Researcher: Which surface of the target does this minibinder cover? The target is a SnoaL-like domain-containing protein from Actinomycetota.

Target sequence: MGISIRESLTTYPGHYFAAWNGRDLQVVAGLLAGRFRWVDPSLPADITDLEGAHGFFQAAWQGFPDLRFEAVGDPLVDEITGRVAQEWRMIGTHTGEGFPPGVPPTGRAFDVAGTDVFTVDPEGRATAIHAYWDVTTLARQLGLA

Starting binder: SDPPSEKARKTLAMLARFFKAFGFLEDVEVSDDEDERLARAFLDRHYPGLWSDESILEFFAPKEVGEIDAEDLWLLFVDLKAKQ

Predicted starting complex, target first:
């Protein structure tokens, strides 16, 4: 039960990717603290509740049924501030309609690099998620820009 | 074609409906006037000082309102996010 703060931070990004890759909404509640803020450049406003988080997962999976995240290198951990940064690749094919809403599927594949910074509480849940990536790179790969 | 004020009004109403589809506004069907008001409030709340009727119209030029689609609306707020 008592894993170290360092171990909790080091393993958090893998749990986060497993939720995306495994398409299991049931695990999402265990990733997020009771109060959290999730910032993503592809969203018009921040996500601050579980309903919003579920909606984001579902929309992304509907638009990109084969969506997966792959870690790039080891996470960068700061035990003092309870933060971890993880570089990743976001890979998929635009074969469904769901994200962005109302945009017909282009049929095009994408592979976009980015980084998430997580703030993780003592229970191993995120109080903050900040995604850093270039949305116009995705738009160009999809032929939308 | 519509005068600039009418074009801005219609475009903002489209934006509100886009935000509803995204889940960031309550998905309730309302009048075009109310949708315009909701879009303005949303943009003022989340993007203060980063937008105006003129900037919205310039972003979509030379498209007419009927030519603006969901991908255009998505790219608008991606542009706004980049300016924050």
């Amino acid at each position: 039960m008592g894993i170290s703060i360092r171990e909790s931070l080091t393993t958090y990004p893998g749990h986060y990717f497993a939720a995306w890759n495994g398409r299991d909404l049931q695990v999402v509640a265990g990733l997020l603290a009771g109060r959290f803020r999730w910032v993503d450049p592809s969203l018009p406003a921040d996500i601050t509740d579980l309903e919003g988080a579920h909606g984001f997962f579902q929309a992304a999976w509907q638009g990109f049924p084969d969506l997966r995240f792959e870690a790039v290198g080891d996470p960068l951990v700061d035990e003092i501030t309870g933060r971890v940064a993880q570089e990743w690749r976001m890979i998929g094919t635009h074969t469904g309609e769901g994200f962005p809403p109302g945009v017909p599927p282009t049929g095009r594949a994408f592979d976009v690099a980015g980084t998430d910074v997580f703030t993780v509480d003592p229970e191993g849940r995120a109080t903050a998620i900040h995604a850093y990536w270039d949305v116009t790179t995705l738009a160009r790969q999809l032929g939308l820009a | 074609s519509d005068p600039p004020s009418e074009k801005a009004r219609k475009t903002l109403a489209m934006l509100a409906r886009f935000f509803k589809a995204f889940g960031f506004l309550e998905d309730v069907e309302v009048s075009d006037d109310e949708d315009e008001r909701l879009a303005r409030a949303f943009l003022d709340r989340h993007y203060p000082g980063l937008w105006s009727d003129e900037s919205i119209l310039e972003f979509f030029a030379p498209k007419e309102v009927g030519e603006i689609d969901a991908e255009d609306l998505w790219l608008l707020f991606v542009d706004l996010k980049a300016k924050q």

Modeller: It covers a largely nonpolar patch formed by the target's loop around P44, a second loop from F99 to G102, and nearby V135 and L144. The binder meets it with helices 1, 2 and 4 and adjoining loops. All structures and outcomes here are computed predictions, untested by experiment.

Researcher: How does A70M affect the starting binder?

Modeller: It probably underperforms it by a wide margin. Binder A70, in helix 4, rests against target G102, and methionine does the same. The contacts leave the large loss unexplained, and the starting design remains the parent.

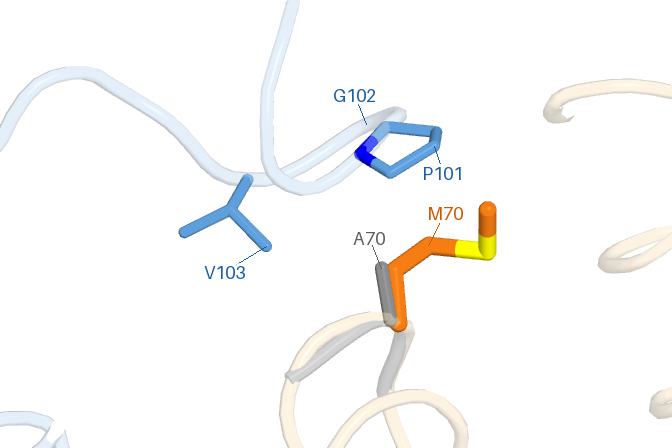
A70M beside target P101, G102 and V103, with the old side chain gray, the new one orange and target residues blue. These views use one predicted model apiece and draw its polar contacts as dashes; the text counts only contacts that most of the models share.

Researcher: Following L76F, how does binding compare with the parent's?

Modeller: The mutant is predicted to bind better. Neither leucine nor phenylalanine at this helix 4 position keeps steady contact with the target, so the benefit is presumably indirect, perhaps through packing within the binder. L76F is carried forward.

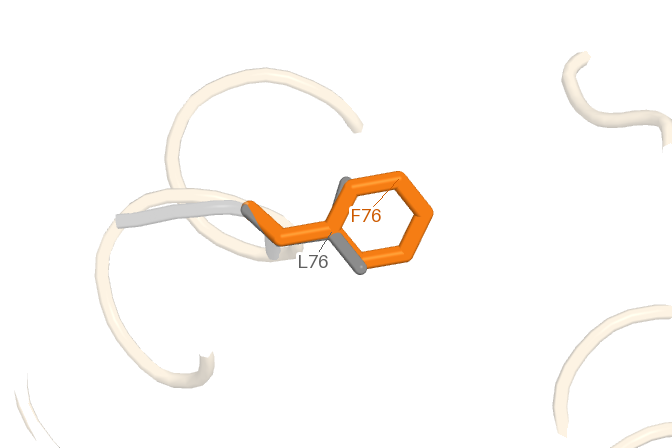
L76F, with no target residue close enough to be drawn.

Researcher: Does V78E improve complementarity at the interface?

Modeller: No, predicted binding worsens. Binder V78, in helix 4, packs against target V135, whereas glutamate lies against target P41. Contacts shift elsewhere too, with binder F22 leaving target P101 and binder A70 leaving target G102. A charged group seems a poor substitute in a nonpolar pairing of valines, so V78 stays.

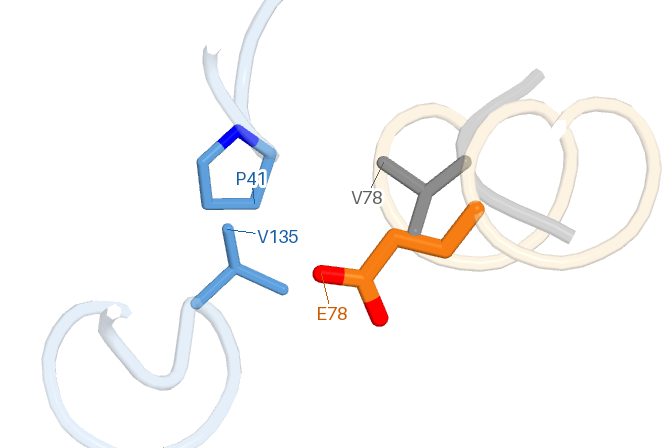
V78E near target P41 and V135, with the old binder laid onto the new pose.

Researcher: How does E71A fare against the parent?

Modeller: It probably outperforms it. Glutamate and alanine at this helix 4 position both touch target L144. Alanine may suit that leucine because it offers a nonpolar surface without drawing a charge away from water, and it also favors a helix. The parent now carries L76F/E71A.

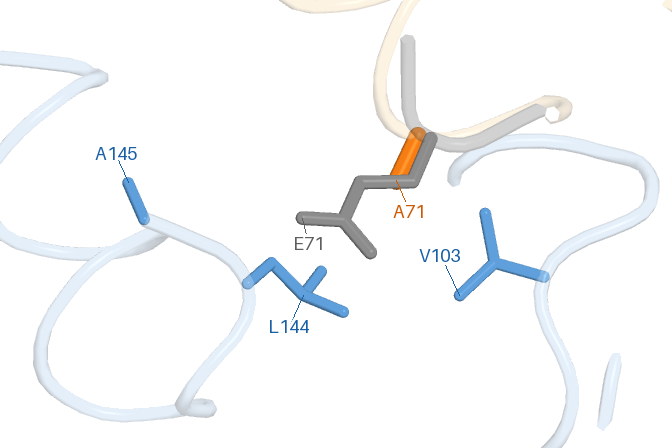
E71A beside target V103, L144 and A145.

Researcher: After F42I, how well does the mutant bind?

Modeller: It is expected to bind comparably. Binder F42, in helix 2, covers target P44 and A45, while isoleucine makes no lasting target contact. Binder F24 also moves from those residues to target G52 and G55, and binder F19 picks up target A45. The rearrangement may offset the loss, but the parent keeps F42.

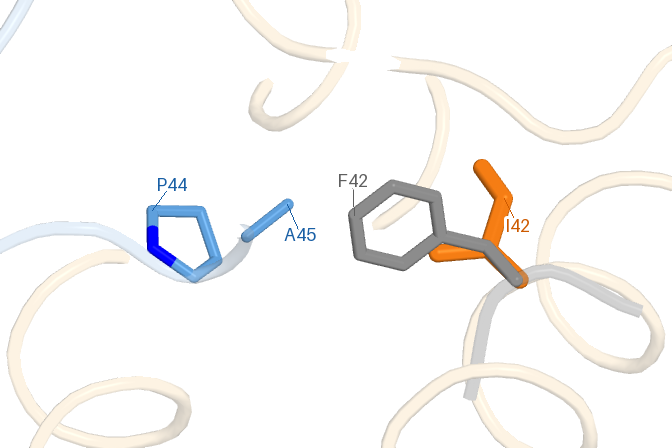
F42I beside target P44 and A45.

Researcher: Does F42P give a better fit?

Modeller: No, modelled binding worsens, and the mutation is dropped. Like isoleucine, proline gives up target P44 and A45, as does binder F24, although binder K81 gains a salt bridge to target D46. Since isoleucine tolerates the same losses, the likelier cause is proline's backbone, which lacks the amide hydrogen used in helical bonding and may disturb helix 2.

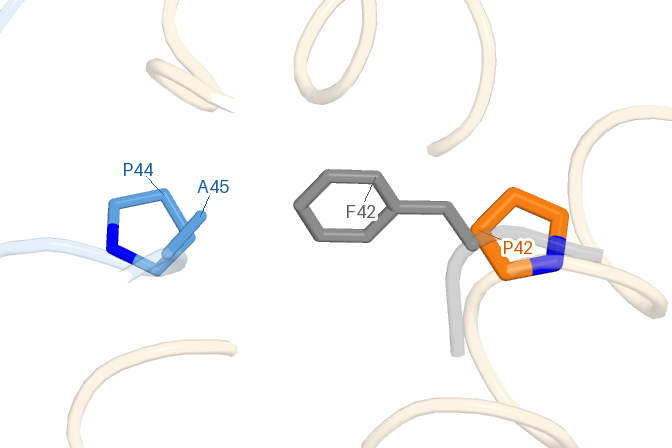
F42P beside target P44 and A45.

Researcher: What is the effect of W74I?

Modeller: It probably falls far below the parent. Binder W74, in helix 4, spans target P100 and V135 and hydrogen-bonds to the backbone of target S42. Isoleucine touches S42 and V135, but its side chain has neither the reach nor a donor for that bond. Binder F22 also loses target P101. Tryptophan appears to tie the parts of the patch together, and it stays.

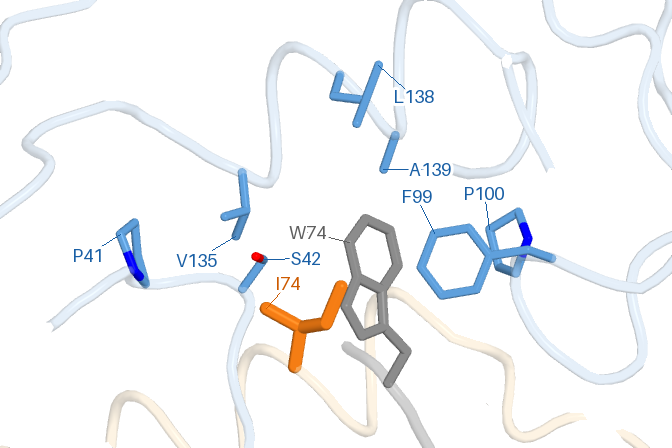
W74I among target S42, F99, P100, V135 and their neighbors.

Researcher: With K81F, how does binding compare?

Modeller: It is predicted to be about the same. Binder K81, in helix 4, hydrogen-bonds to the backbone of target D40 and L43 and leans on P41. Phenylalanine instead lies against target V39, D40 and P41, while binder W74 gains target F99. Added packing may repay the lost bonds. The parent retains lysine.

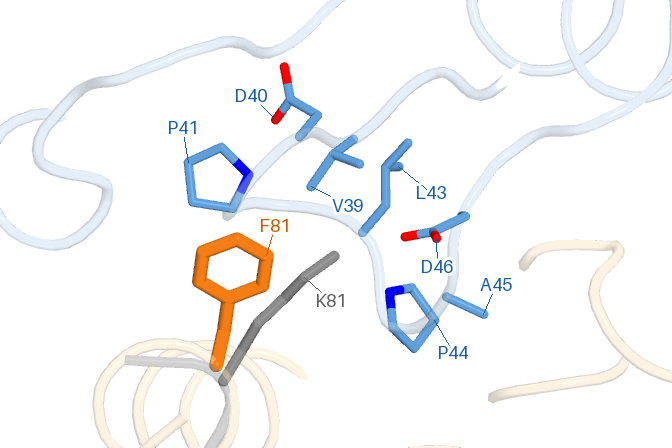
K81F along the target stretch that includes V39, D40, P41 and L43.

Researcher: Does F77R make the interface more complementary?

Modeller: No, predicted binding becomes far worse. Binder F77, in helix 4, sits over target S42, L43 and P44. Arginine keeps those contacts and adds hydrogen bonds to the backbone of target P41, S42 and L43. The cost of partly burying a charge and removing the aromatic face plausibly outweighs the new bonds, so F77 remains.

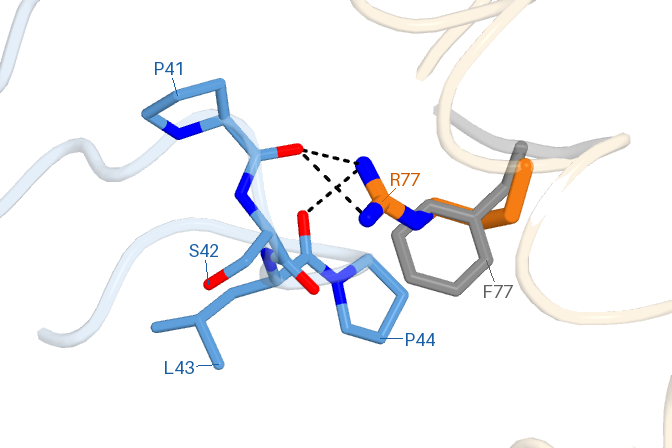
F77R beside target P41, S42, L43 and P44.

Researcher: How does H46S measure up to the parent?

Modeller: It probably underperforms it. Binder H46, in helix 2, rests on target A45, whereas serine only grazes target P44 and A45. Binder A21 also loses target P101. Serine seems too short to cover this part of the loop, and histidine is kept.

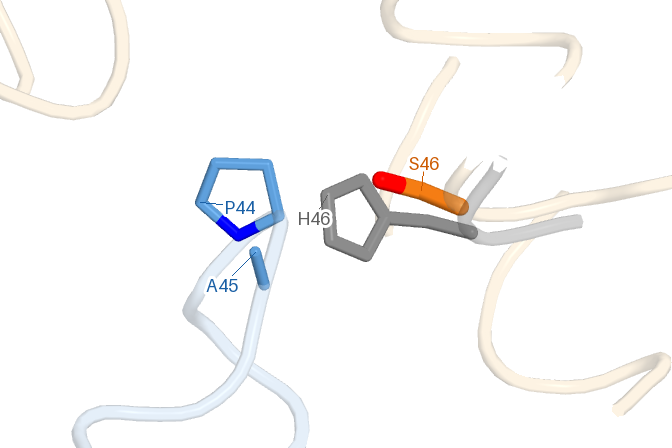
H46S beside target P44 and A45.

Researcher: Following L75M, where does binding stand?

Modeller: It is computed to be comparable. Binder L75, in helix 4, just brushes target A139, L144 and A145, and methionine settles against A139. That firmer contact brings no clear benefit, which suggests a peripheral position. Leucine stays.

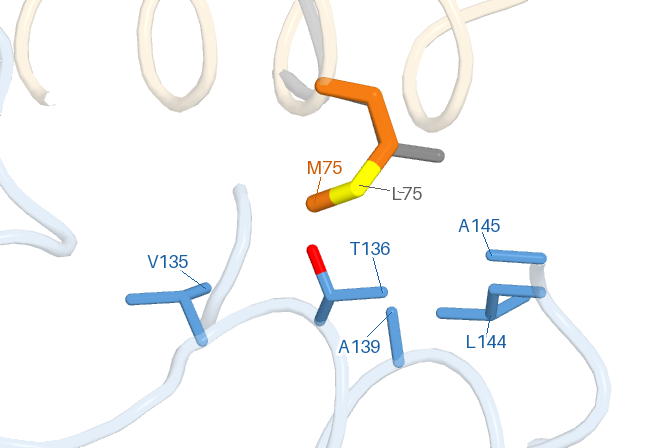
L75M near target V135, T136, A139, L144 and A145.

Researcher: Does V78P improve the fit to the target?

Modeller: No, binding is predicted to be far worse. Valine meets target V135, but the proline mutant cannot be placed reliably on the target, so its contacts are unknown. Proline may distort helix 4, which also presents binder W74, F77 and K81. The parent is unchanged.

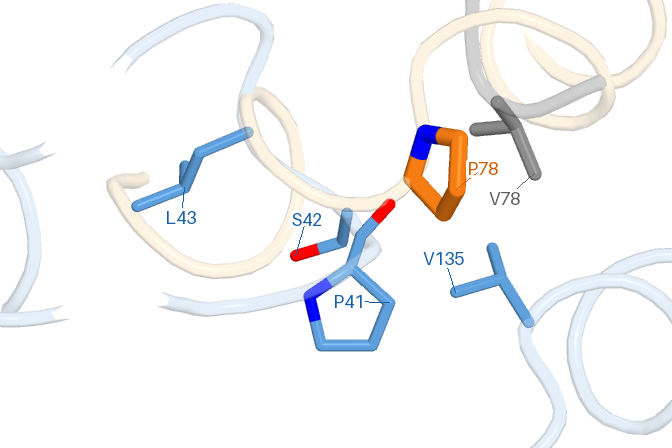
V78P near target P41, S42, L43 and V135, with the mutant laid onto the earlier design's pose.

Researcher: How does F24W affect the binder?

Modeller: It probably does worse than the parent. Binder F24, in a loop, contacts target L43, P44 and A45. Tryptophan leaves L43 and extends to target D46 and I47, while binder A21 loses target P101. The larger ring may nudge the binder out of its seat despite reaching further along the target. F24 is retained.

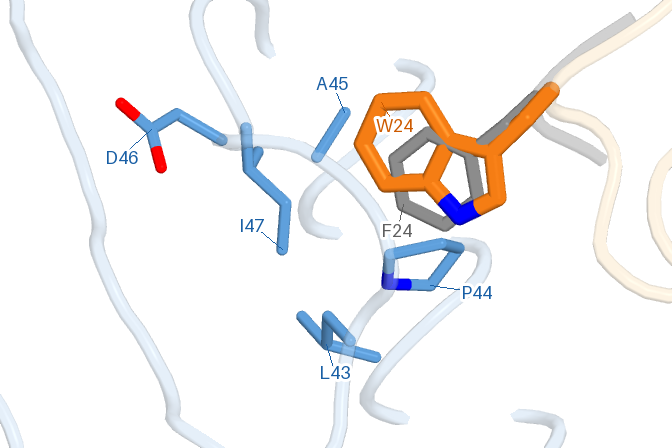
F24W beside target L43, P44, A45, D46 and I47.

Researcher: After H46Y, how does the mutant compare?

Modeller: It is expected to bind about as well as the parent. Tyrosine lies on target A45 just as histidine does. Taken with the serine mutant, this suggests that either ring supplies enough reach. Histidine stays.

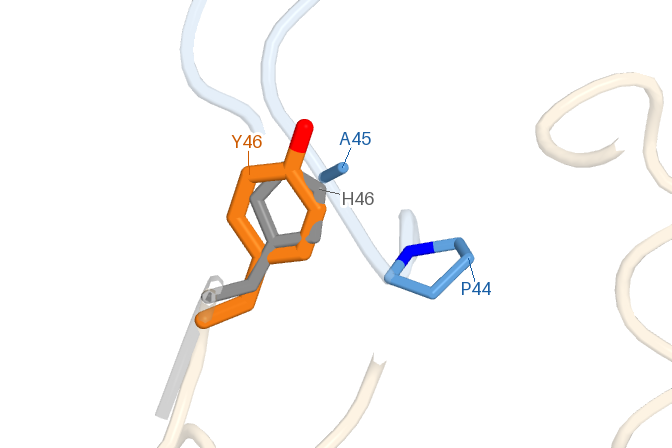
H46Y beside target P44 and A45.

Researcher: Does F19L improve complementarity?

Modeller: Yes, predicted binding improves. In helix 1, leucine keeps phenylalanine's contact with target P44. Binder K81 gains a salt bridge to target D46, while binder F24 and F77 let go of target L43, and F77 of target S42 too. The smaller side chain may let the target loop settle more comfortably. The parent becomes L76F/E71A/F19L.

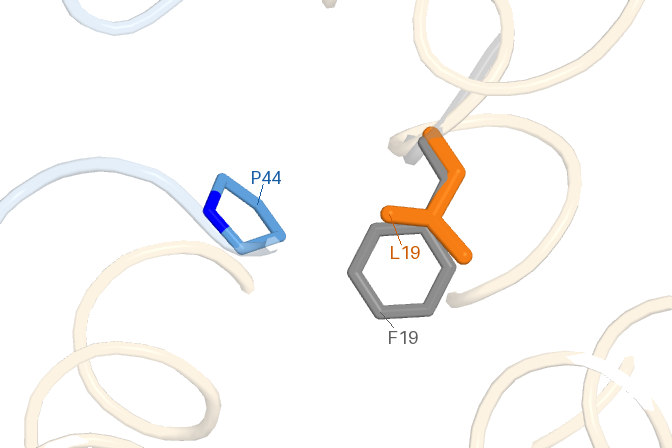
F19L beside target P44.

Researcher: How does K81R fare against that parent?

Modeller: It probably matches it. Arginine reproduces lysine's hydrogen bonds to the backbone of target D40 and L43, its contact with target P41 and its salt bridge to target D46. Either long, positive side chain seems to serve, and lysine is kept.

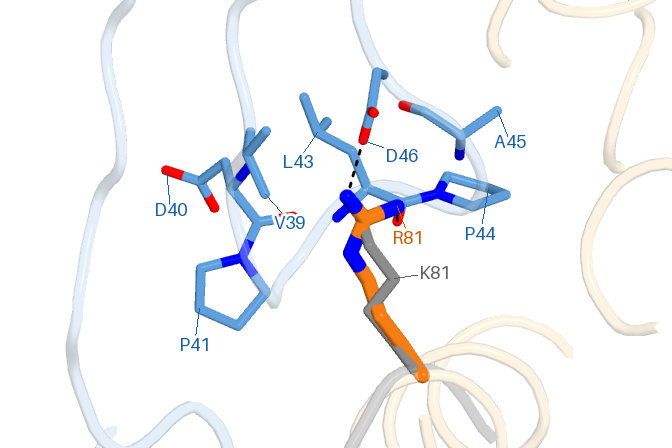
K81R beside target D40, P41, L43, D46 and their neighbors.

Researcher: Following L19W, how does binding compare?

Modeller: The mutant is predicted to bind worse. Tryptophan still touches target P44, and binder F24 and F77 regain target L43. However, binder F42 loses target A45, and the salt bridge from binder K81 to target D46 disappears. Leucine ranks above both aromatic residues here, suggesting that bulk crowds this spot, so L19 stays.

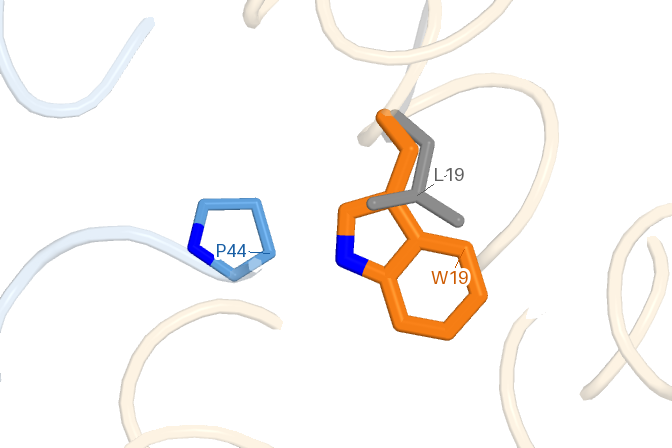
L19W beside target P44.

Researcher: Does A70L make for a better interface?

Modeller: No, predicted binding is essentially unchanged. Binder A70 now touches target G102 and V103, while leucine touches only G102. Size alone therefore cannot explain methionine's large loss, although that mutation was made in an earlier parent. Alanine remains.

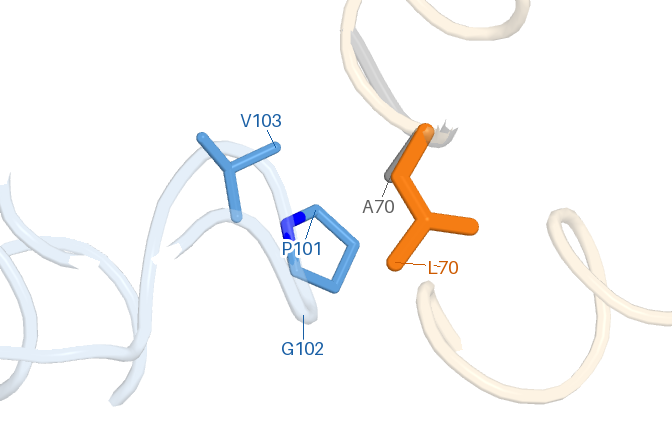
A70L beside target P101, G102 and V103.

Researcher: Which design comes out best overall?

Modeller: The one carrying F19L/E71A/L76F. It is predicted to bind far better than the start, and its interface is modelled with confidence.

Final binder: SDPPSEKARKTLAMLARFLKAFGFLEDVEVSDDEDERLARAFLDRHYPGLWSDESILEFFAPKEVGEIDAADLWLFFVDLKAKQ

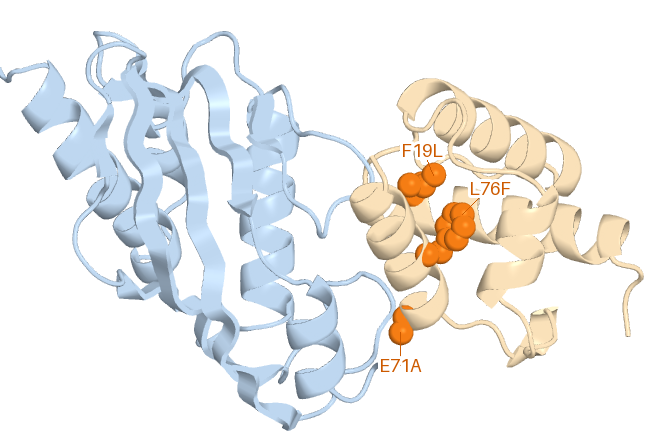
The whole final complex, with the target pale blue, the binder pale orange and the side chains changed by F19L/E71A/L76F as orange spheres.

Researcher: What does this target want from a binder?

Modeller: The predictions favor nonpolar cover over its proline-bearing loops, with well-placed hydrogen bonds to its backbone. Binder L19, F22, F24, F42 and F77 surround target P44, and binder Y47 bonds to that proline's backbone. Binder F18, A21 and F22 cover target P101. The roles of binder F18, A21, F22 and Y47 rest on contacts alone, since no mutant changes them.

Along binder helix 4, the predictions favor tryptophan at 74 for its reach and hydrogen bond, phenylalanine at 77, and valine at 78 against target V135. They also prefer alanine to glutamate at binder position 71, and phenylalanine to leucine at 76, away from the target. Elsewhere on the binder, leucine suits 19, a ring suits 46, and 81 accepts lysine, arginine or phenylalanine.

They disfavor proline at the binder's helical positions 42 and 78, arginine at 77, glutamate at 78, methionine at 70, tryptophan at 19 or 24, and the smaller replacements serine at 46 and isoleucine at 74. On this surface, extra contacts alone do not ensure better predicted binding, and the size and polarity of each side chain appear to matter more.